The surface this binder covers is a stretch of beta strands and neighbouring loops on the single-stranded DNA-binding protein from Atlantibacter. It presents a mixture of aromatic, polar and charged side chains, and the binder, a 65-residue miniprotein, lays two helices against it.

Target sequence: MAINTITVSGNVGKDAVLRVTPNGKHIASFSLPAKAGFGDNEKTSWLNCKMFGSMAEKLSAAIVKGAKVTVSGEFLVEEWTRQDGTQAQMPTILVRDIDLPPRGTASNDAPRQQPRQQHRQTQTMNEPPMNFDDDAPF

Starting binder: SNYMKKILEELIKIVEKLMTTVKDMIEEAQEKGSKKANKAIAELFDILQKLEVIRDKLEILKAQQ

Predicted starting complex, target first:
């Protein structure tokens, strides 16, 4: 028996995507940023997460953009050939277990505000979104 | 039909080429590491995963020919 286990927490990049392979298997995919290091040496590595079978089918709808999840599973590096002929890599987790936030309470209509506007004055190129929805508070 | 199968094979090749291009973009953006690059990576992964859906659907249609 070989041991291969990685555990990572992070906020899901976009809603998970569920698909059915030609062989009839369900796969749910999502991306997860893993942070390592401290201070100026902190780095983020984006991991390609794949869930399979009934877990993928039953849980994919709960894996939404921004959800804080913890995944545990096998680590591997998928490889492909770039257009220039060199080899490239994508770190991947084959998920065995996932811990999801509680369902249904995130959508409070509390006054979740959206800003505006407005600096708009010379907005030729506008706002890069600040994105992470609340990564900071709390 | 043989004609439909050939069309589906060509579509799959086009989709796989798009997938490879998107994977290359993800790897390039990972090297930069900025917050703007991180948001782009999330979008690129989403695109890749949707292309995987399209590719698998085309494979299923091809297998039915």
């Amino acid at each position: 028996m070989a041991i291969n286990t990685i555990t990572v927490s992070g906020n899901v990049g976009k809603d998970a995507v569920l698909r059915v392979t030609p062989n009839g298997k369900h796969i749910a995919s999502f991306s997860l940023p893993a942070k390592a290091g401290f201070g100026d040496n902190e780095k983020t590595s984006w991991l390609n997460c794949k869930m399979f079978g009934s877990m993928a089918e039953k849980l994919s709808a709960a894996i939404v953009k921004g959800a804080k999840v913890t995944v545990s599973g096998e680590f591997l590096v998928e490889e492909w050939t770039r257009q220039d002929g060199t080899q490239a890599q994508m770190p991947t987790i084959l998920v065995r277990d996932i811990d999801l936030p509680p369902r249904g309470t995130a959508s409070n209509d509390a006054p979740r505000q959206q800003p505006r506007q407005q600096h708009r004055q010379t907005q030729t190129m506008n706002e890069p979104p600040m994105n992470f929805d609340d990564d900071a508070p709390f | 039909s043989n004609y439909m199968k050939k069309i589906l094979e060509e579509l799959i090749k086009i989709v796989e080429k798009l997938m490879t291009t998107v994977k290359d973009m993800i790897e390039e953006a990972q090297e930069k590491g900025s917050k703007k690059a991180n948001k782009a990576i999330a979008e690129l992964f989403d695109i890749l995963q949707k292309l995987e859906v399209i590719r698998d659907k085309l494979e299923i249609l091809k297998a039915q020919q």

The structures and binding effects described here are all computed estimates that only experiments could confirm. Each step makes one edit to the running best and is compared with it, and only a predicted improvement is carried forward.

Q: What does L18M do in the binder's first helix?

A: L18M is expected to leave binding about the same. Neither leucine nor methionine keeps steady contact with the target here. The binder's Glu27 picks up a hydrogen bond to the backbone of target Gln89, but with no evident benefit, so the starting design remains the running best.

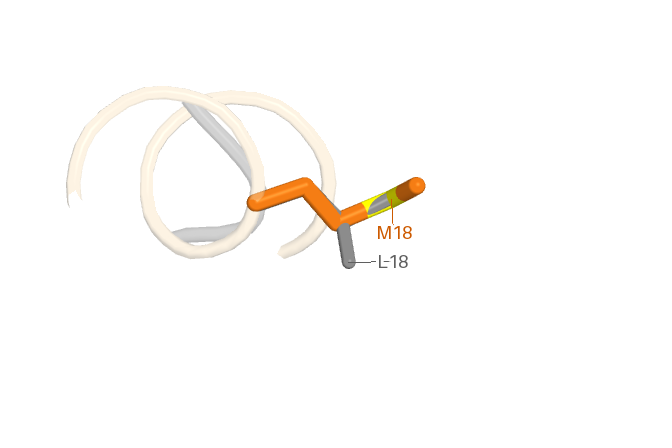
L18M, with no target residue close enough to draw; in the close-ups, the old side chain is gray, the new one orange and target residues blue. These views use one predicted model apiece and draw its polar contacts as dashes; only those that persist from model to model count as bonds in the text.

Q: How does the design fare with Q49Y, in the second helix?

A: With Q49Y it is expected to be a stronger binder. The glutamine rested against the target's Val17, Ser29 and Phe30. Tyrosine keeps those contacts and adds hydrogen bonds to target Asn48 and the backbone of Phe30, while the binder's Glu27 bonds to the backbone of target Gln89. A rigid ring tipped with a hydroxyl probably suits this patch because it can both cover the strands and reach their polar groups. This becomes the running best.

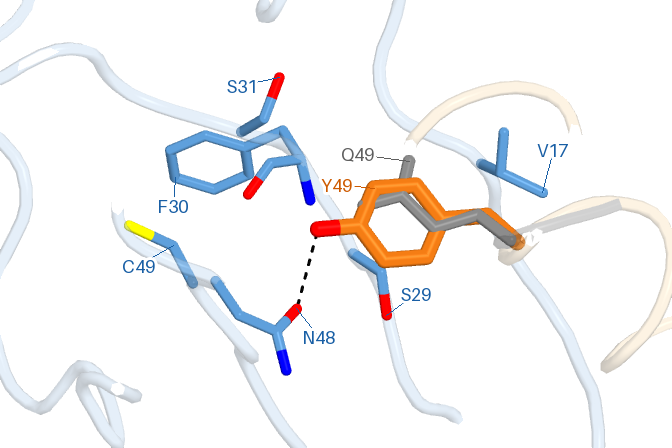
Q49Y beside target Val17, Ser29, Phe30 and Asn48.

Q: What follows from E27N, which removes a negative charge from the first helix?

A: Predicted binding hardly moves with E27N. Glutamate formed a salt bridge with the target's Arg82. Asparagine gives that up, keeps the contact with target Ala88 and the hydrogen bond to the Gln89 backbone, and also leans on Trp80. The salt bridge seems replaceable, but the edit is not kept.

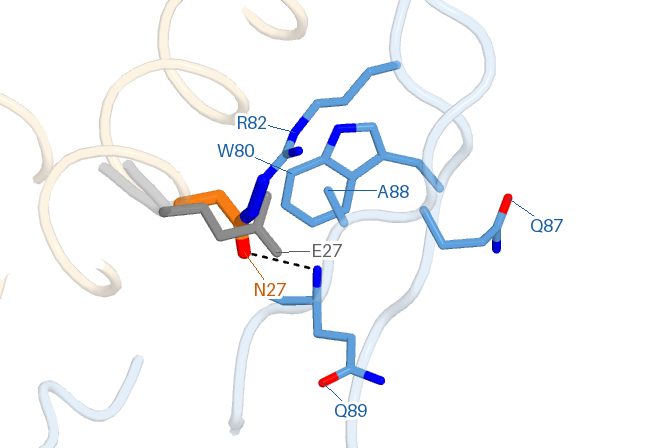
E27N with target Trp80, Arg82, Ala88 and Gln89.

Q: And V53A, a smaller side chain in the second helix?

A: The V53A design is expected to bind about as well as the running best. Valine only grazed the target's Val17, Leu18 and Arg19. Alanine settles against Arg19, and the binder's Asp56 comes into contact with target Thr21. Valine's extra bulk was apparently contributing little.

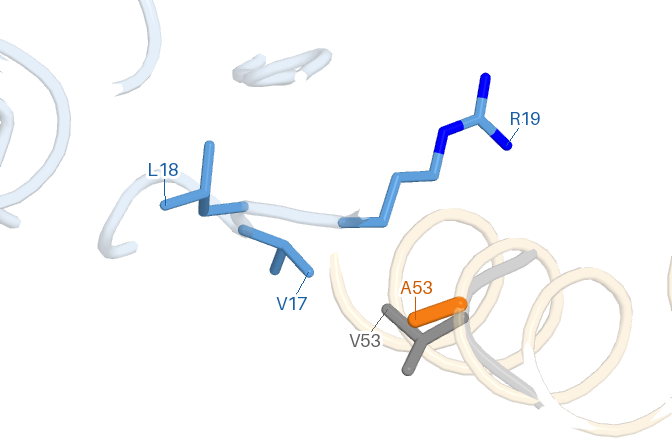
V53A next to target Val17, Leu18 and Arg19.

Q: What happens when D56E lengthens an acidic side chain in the same helix?

A: D56E is expected to make a weaker binder. Aspartate paired with the target's Arg19 and lay against Pro22. Glutamate keeps the salt bridge but rests on Arg19 and Thr21 instead of Pro22, and the binder's Glu27 loses its bond to the target's Gln89 backbone. Since the charge is unchanged, the likely problem is fit: the longer chain does not sit where aspartate did. Asp56 stays.

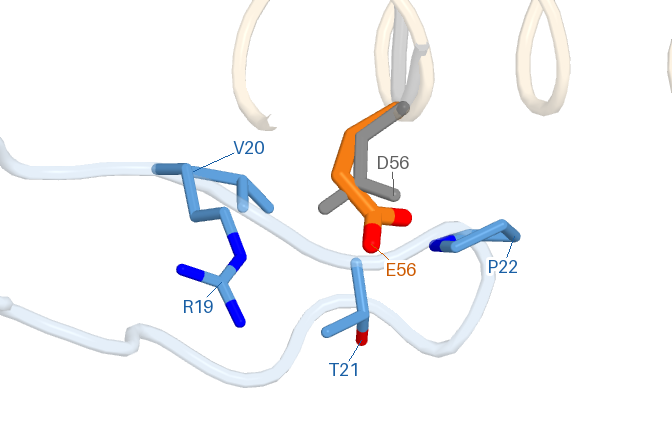
D56E alongside target Arg19, Thr21 and Pro22.

Q: What about the same swap in the first helix, D24E?

A: A stronger binder is expected from D24E. Aspartate made a hydrogen bond to the target's Trp80. Glutamate instead lies along Trp80, Arg82 and Gln83 and hydrogen bonds to the Gln83 backbone. Nearby, the binder's Thr20 meets target Arg82, and its Thr21 bonds to target Gln83.

There are losses too: the binder's Ile26 leaves target Met90, and its Glu27 leaves target Ala88 and Gln89. The extra reach of glutamate plausibly lets the helix engage the loop around Gln83, outweighing those losses. D24E joins Q49Y in the running best.

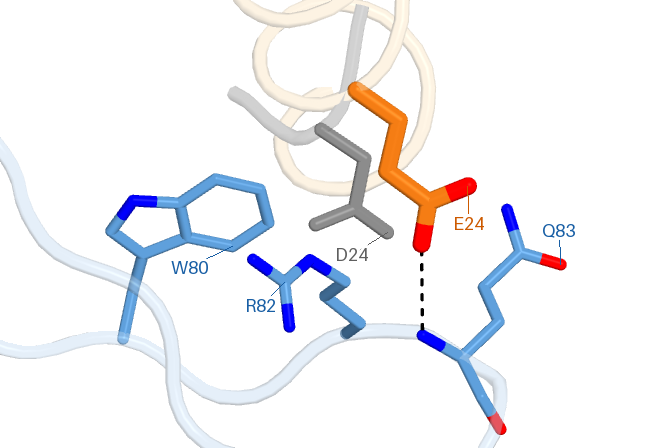
D24E with target Trp80, Arg82 and Gln83.

Q: How does F45L, replacing an aromatic ring in the second helix, turn out?

A: The F45L design is expected to be a weaker binder. Phenylalanine spanned the target's Ser31, Trp46 and Met90, whereas leucine touches Ser31 and Trp46 but no longer Met90. Both side chains are hydrophobic, so the ring's size and flat shape are probably what count. Phe45 is retained.

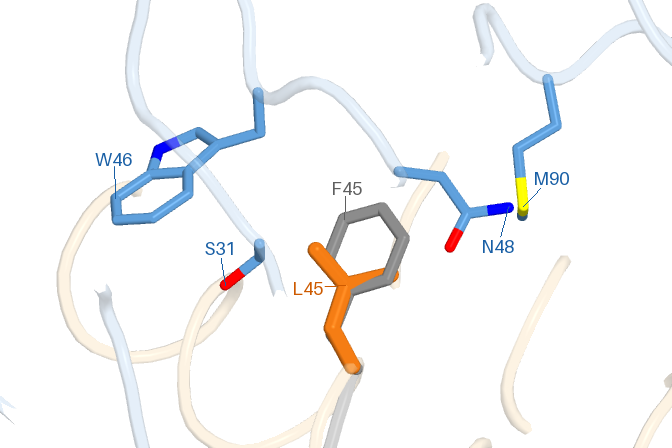
F45L among target Ser31, Trp46, Asn48 and Met90.

Q: What is the effect of L48N, a polar residue about one turn further along?

A: L48N makes no real difference to predicted binding. Leucine only brushed the target's Met90, and asparagine has no lasting contact with the target. Unlike Phe45, this binder position seems to have had little to lose. The running best is unchanged.

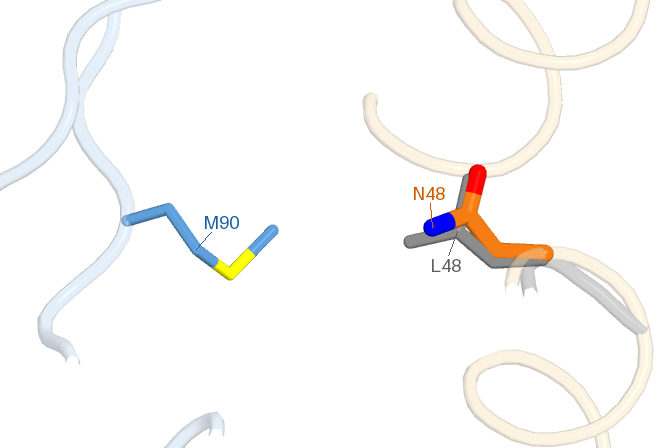
L48N near target Met90.

Q: What does trimming the second helix's Ile41 with I41V do?

A: Binding is expected to stay about level after I41V. Valine lies against the target's Trp46 just as isoleucine did, and the binder's Gln30 gains a hydrogen bond to the Trp46 backbone. The smaller hydrophobic group appears sufficient for this contact, but offers no advantage.

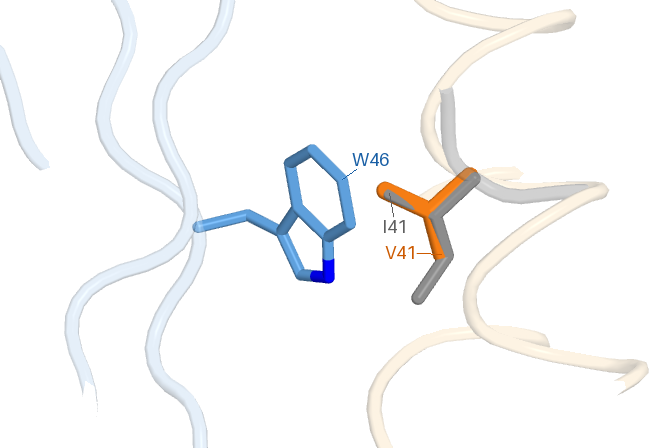
I41V against target Trp46.

Q: What comes of reversing a charge with D56R?

A: D56R is expected to give a much weaker binder. Arginine still touches the target's Pro22, but the salt bridge to Arg19 is gone, and a positive charge now occupies a position that faced a positive partner.

The binder also shifts on the target. Its Thr20 loses target Arg82, and its Thr21 and Glu24 lose their hydrogen bonds to target Gln83. New contacts from the first helix to the target's Trp80, Met90 and Trp46 backbone do not compensate. This suggests that Asp56 helps hold the whole binder in position, and the edit is dropped.

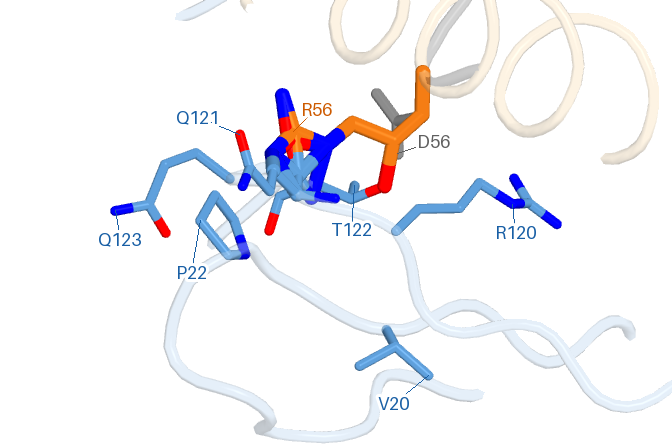
D56R, with the old binder laid onto the new pose, near target Val20, Pro22 and Arg120 through Gln123.

Q: Where does I60T, near the end of the second helix, leave the design?

A: I60T leaves it with much the same predicted affinity. Isoleucine rested on the target's Pro22, while the smaller, more polar threonine only skims Thr21 and Pro22. Loosening this contact at the edge of the interface seems to cost little.

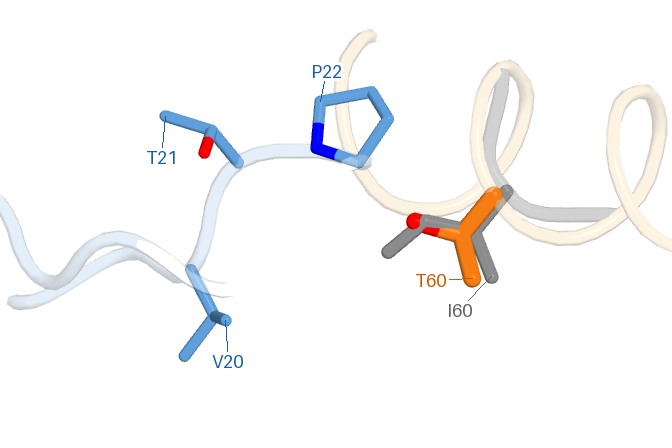
I60T beside target Val20, Thr21 and Pro22.

Q: What does Q30I, a hydrophobic residue in the first helix, bring?

A: No clear change in binding is expected from Q30I. Glutamine made only glancing contact with the target's Trp46 in the running best, and isoleucine sits more fully against it. A hydrophobic side chain is a reasonable partner for tryptophan, so the contacts do not explain the lack of gain. Gln30 stays.

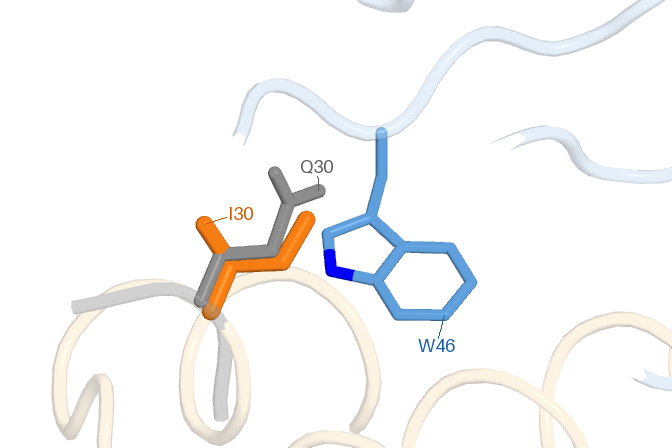
Q30I next to target Trp46.

Q: How about E43Y, an aromatic ring in place of an acid in the second helix?

A: E43Y is expected to be neither a stronger nor a weaker binder. Glutamate lay against the target's Lys14 and formed a salt bridge with it. Tyrosine keeps the contact without the charge pairing, and the binder's Glu24 stops resting against target Gln83. Salt bridges exposed to water often contribute little, which may be the case here.

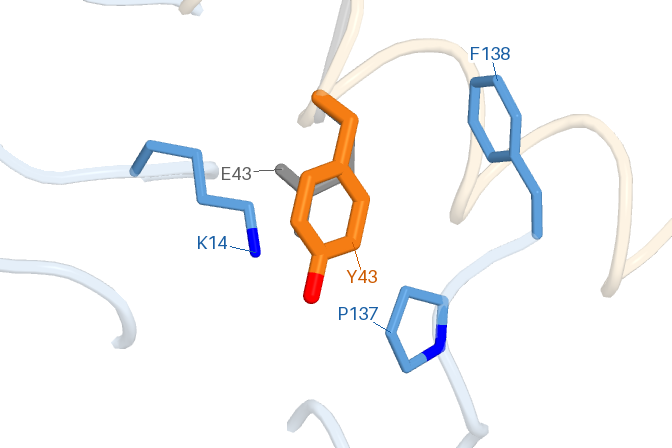
E43Y with target Lys14, Pro137 and Phe138.

Q: What happens with I41M, a longer and more flexible side chain?

A: Predicted binding holds about steady with I41M. Methionine takes over isoleucine's contact with the target's Trp46. The binder's Glu27 now touches target Trp80, and its Gln30 bonds to the backbone of target Thr44 and Trp46, without a net gain. Taken with I41V, this suggests that several hydrophobic shapes serve equally well here.

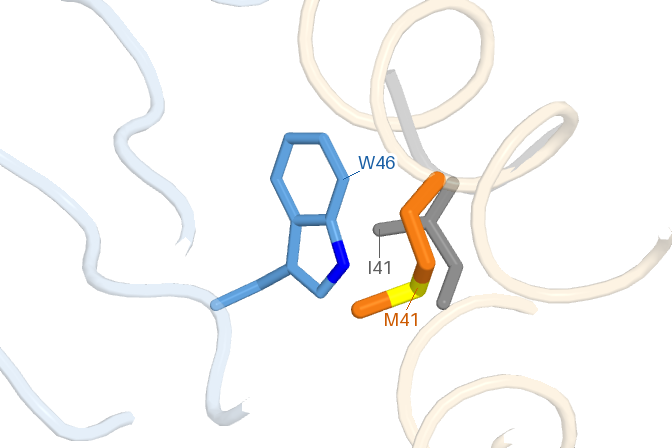
I41M against target Trp46.

Q: What does E59Q, swapping an acid for its amide late in the second helix, change?

A: E59Q changes very little in predicted affinity. Glutamine lies against the target's Pro22 as glutamate did, and the binder's Gln30 again finds the backbone of target Trp46. Proline offers no charge to pair with, which may be why removing this one goes unnoticed.

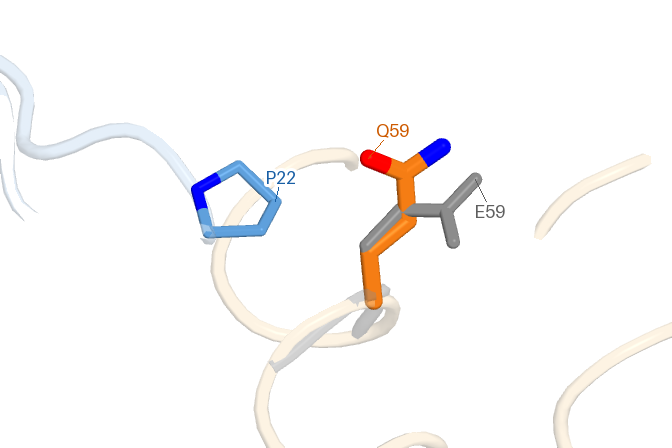
E59Q beside target Pro22.

Q: How does the first helix take T20V?

A: The T20V design is expected to match the running best. Threonine and valine are similar in shape, and each rests against the target's Arg82. The contact appears to need no hydroxyl group, and gains nothing from a methyl in its place.

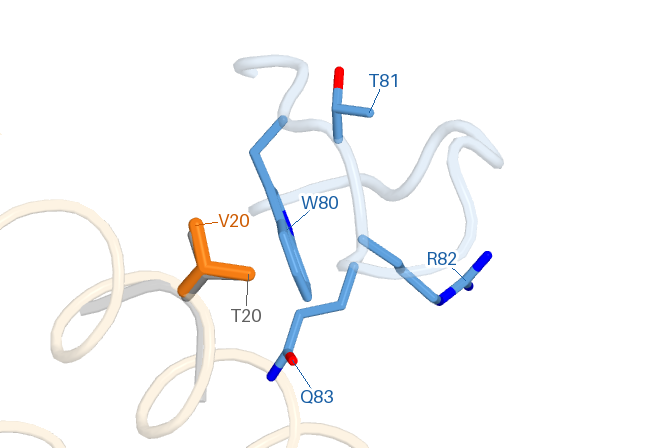
T20V near target Trp80, Thr81, Arg82 and Gln83.

Q: What if D56G removes a side chain altogether?

A: With D56G, a far weaker binder is expected. Glycine loses both the salt bridge to the target's Arg19 and the contact with Pro22, and it is also a poor helix former. The binder shifts, giving up Thr20's contact with target Arg82 and the hydrogen bonds to target Gln83, while its first helix picks up contacts with target Trp80, Ala88 and Met90.

Glutamate, arginine and glycine have all done worse than aspartate. The simplest reading is that this position needs both a negative charge and a short reach, so Asp56 remains.

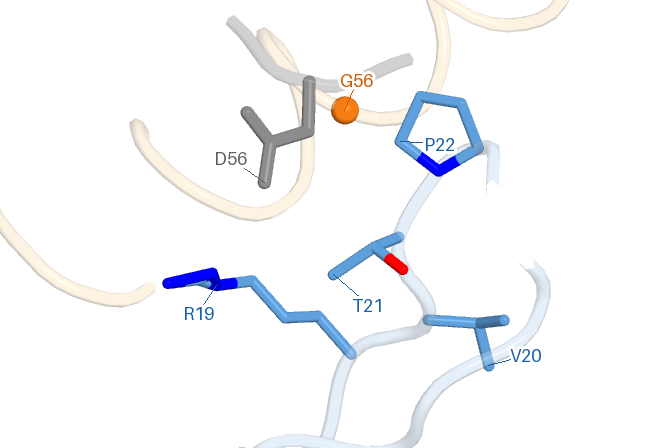
D56G with target Arg19, Val20, Thr21 and Pro22.

Q: What is the result of E27H in the first helix?

A: E27H is expected to bind about as strongly as the running best. Histidine trades the salt bridge with the target's Arg82 for contact with Ala88 and a hydrogen bond to the Gln89 backbone. The binder's Lys23 pairs with target Glu78, its Glu24 bonds to target Trp80, and its Ile26 meets target Met90.

Meanwhile, the binder's Thr20 contact with target Arg82 and the hydrogen bonds to target Gln83 disappear. Those were also lost with D56R and D56G, so their loss alone is unlikely to explain those large drops. The first helix seems to have more than one workable arrangement.

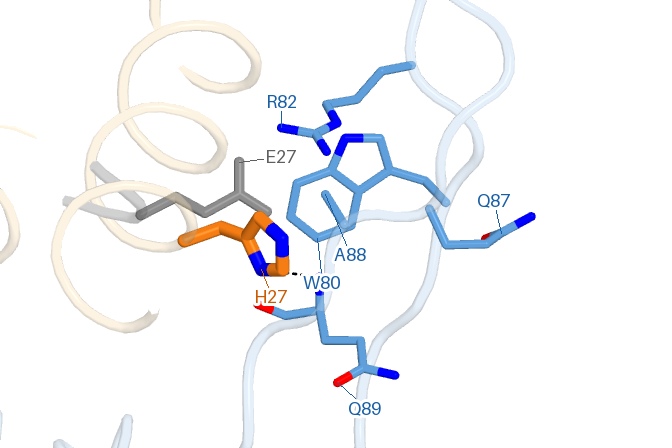
E27H among target Trp80, Arg82, Ala88 and Gln89.

Q: How does E59V, a small branched side chain in the second helix, compare?

A: Predicted binding is essentially unchanged by E59V. Valine keeps glutamate's contact with the target's Pro22, and the binder's Lys50 gains one with target Val17. Acidic, neutral polar and hydrophobic residues all perform alike at this position, and the running best keeps Glu59.

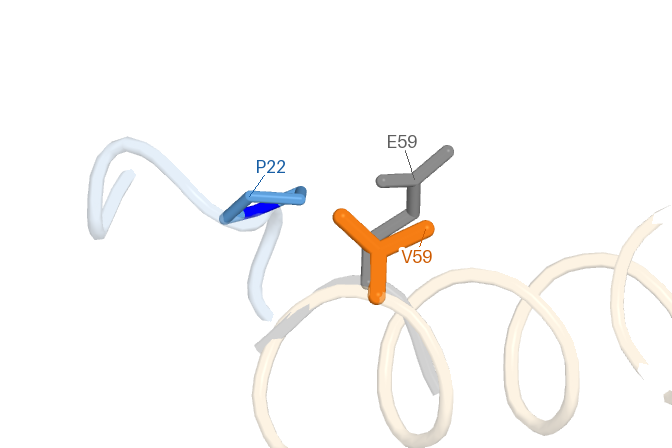
E59V beside target Pro22.

The best design overall carries Q49Y and D24E. It is expected to be a much stronger binder than the starting design, and its interface is predicted with confidence.

Final binder: SNYMKKILEELIKIVEKLMTTVKEMIEEAQEKGSKKANKAIAELFDILYKLEVIRDKLEILKAQQ

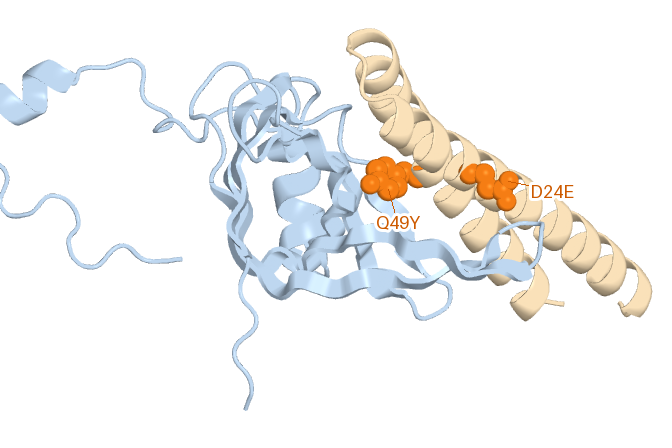
The whole final complex, with the target in pale blue, the binder in pale orange and the side chains that differ from the start as orange spheres.

The predictions favor an interface carried by binder positions 24, 45, 49 and 56. At 24, they prefer glutamate to aspartate, lying along the target's Trp80, Arg82 and Gln83. At 45, they favor a large aromatic ring that spans target Ser31, Trp46 and Met90. At 49, tyrosine covers target Val17, Ser29 and Phe30 while hydrogen bonding to Asn48 and the Phe30 backbone. At 56, a short acidic side chain pairs with target Arg19 and sits against Pro22.

The surrounding binder positions look more forgiving. Position 41 accepts several hydrophobic side chains against target Trp46, the salt bridges from 27 and 43 can each be exchanged for other contacts, and 18, 20, 30, 48, 53, 59 and 60 tolerate the edits tried. What the predictions advise against is shrinking Phe45 to leucine, lengthening Asp56 and, above all, reversing its charge or removing its side chain.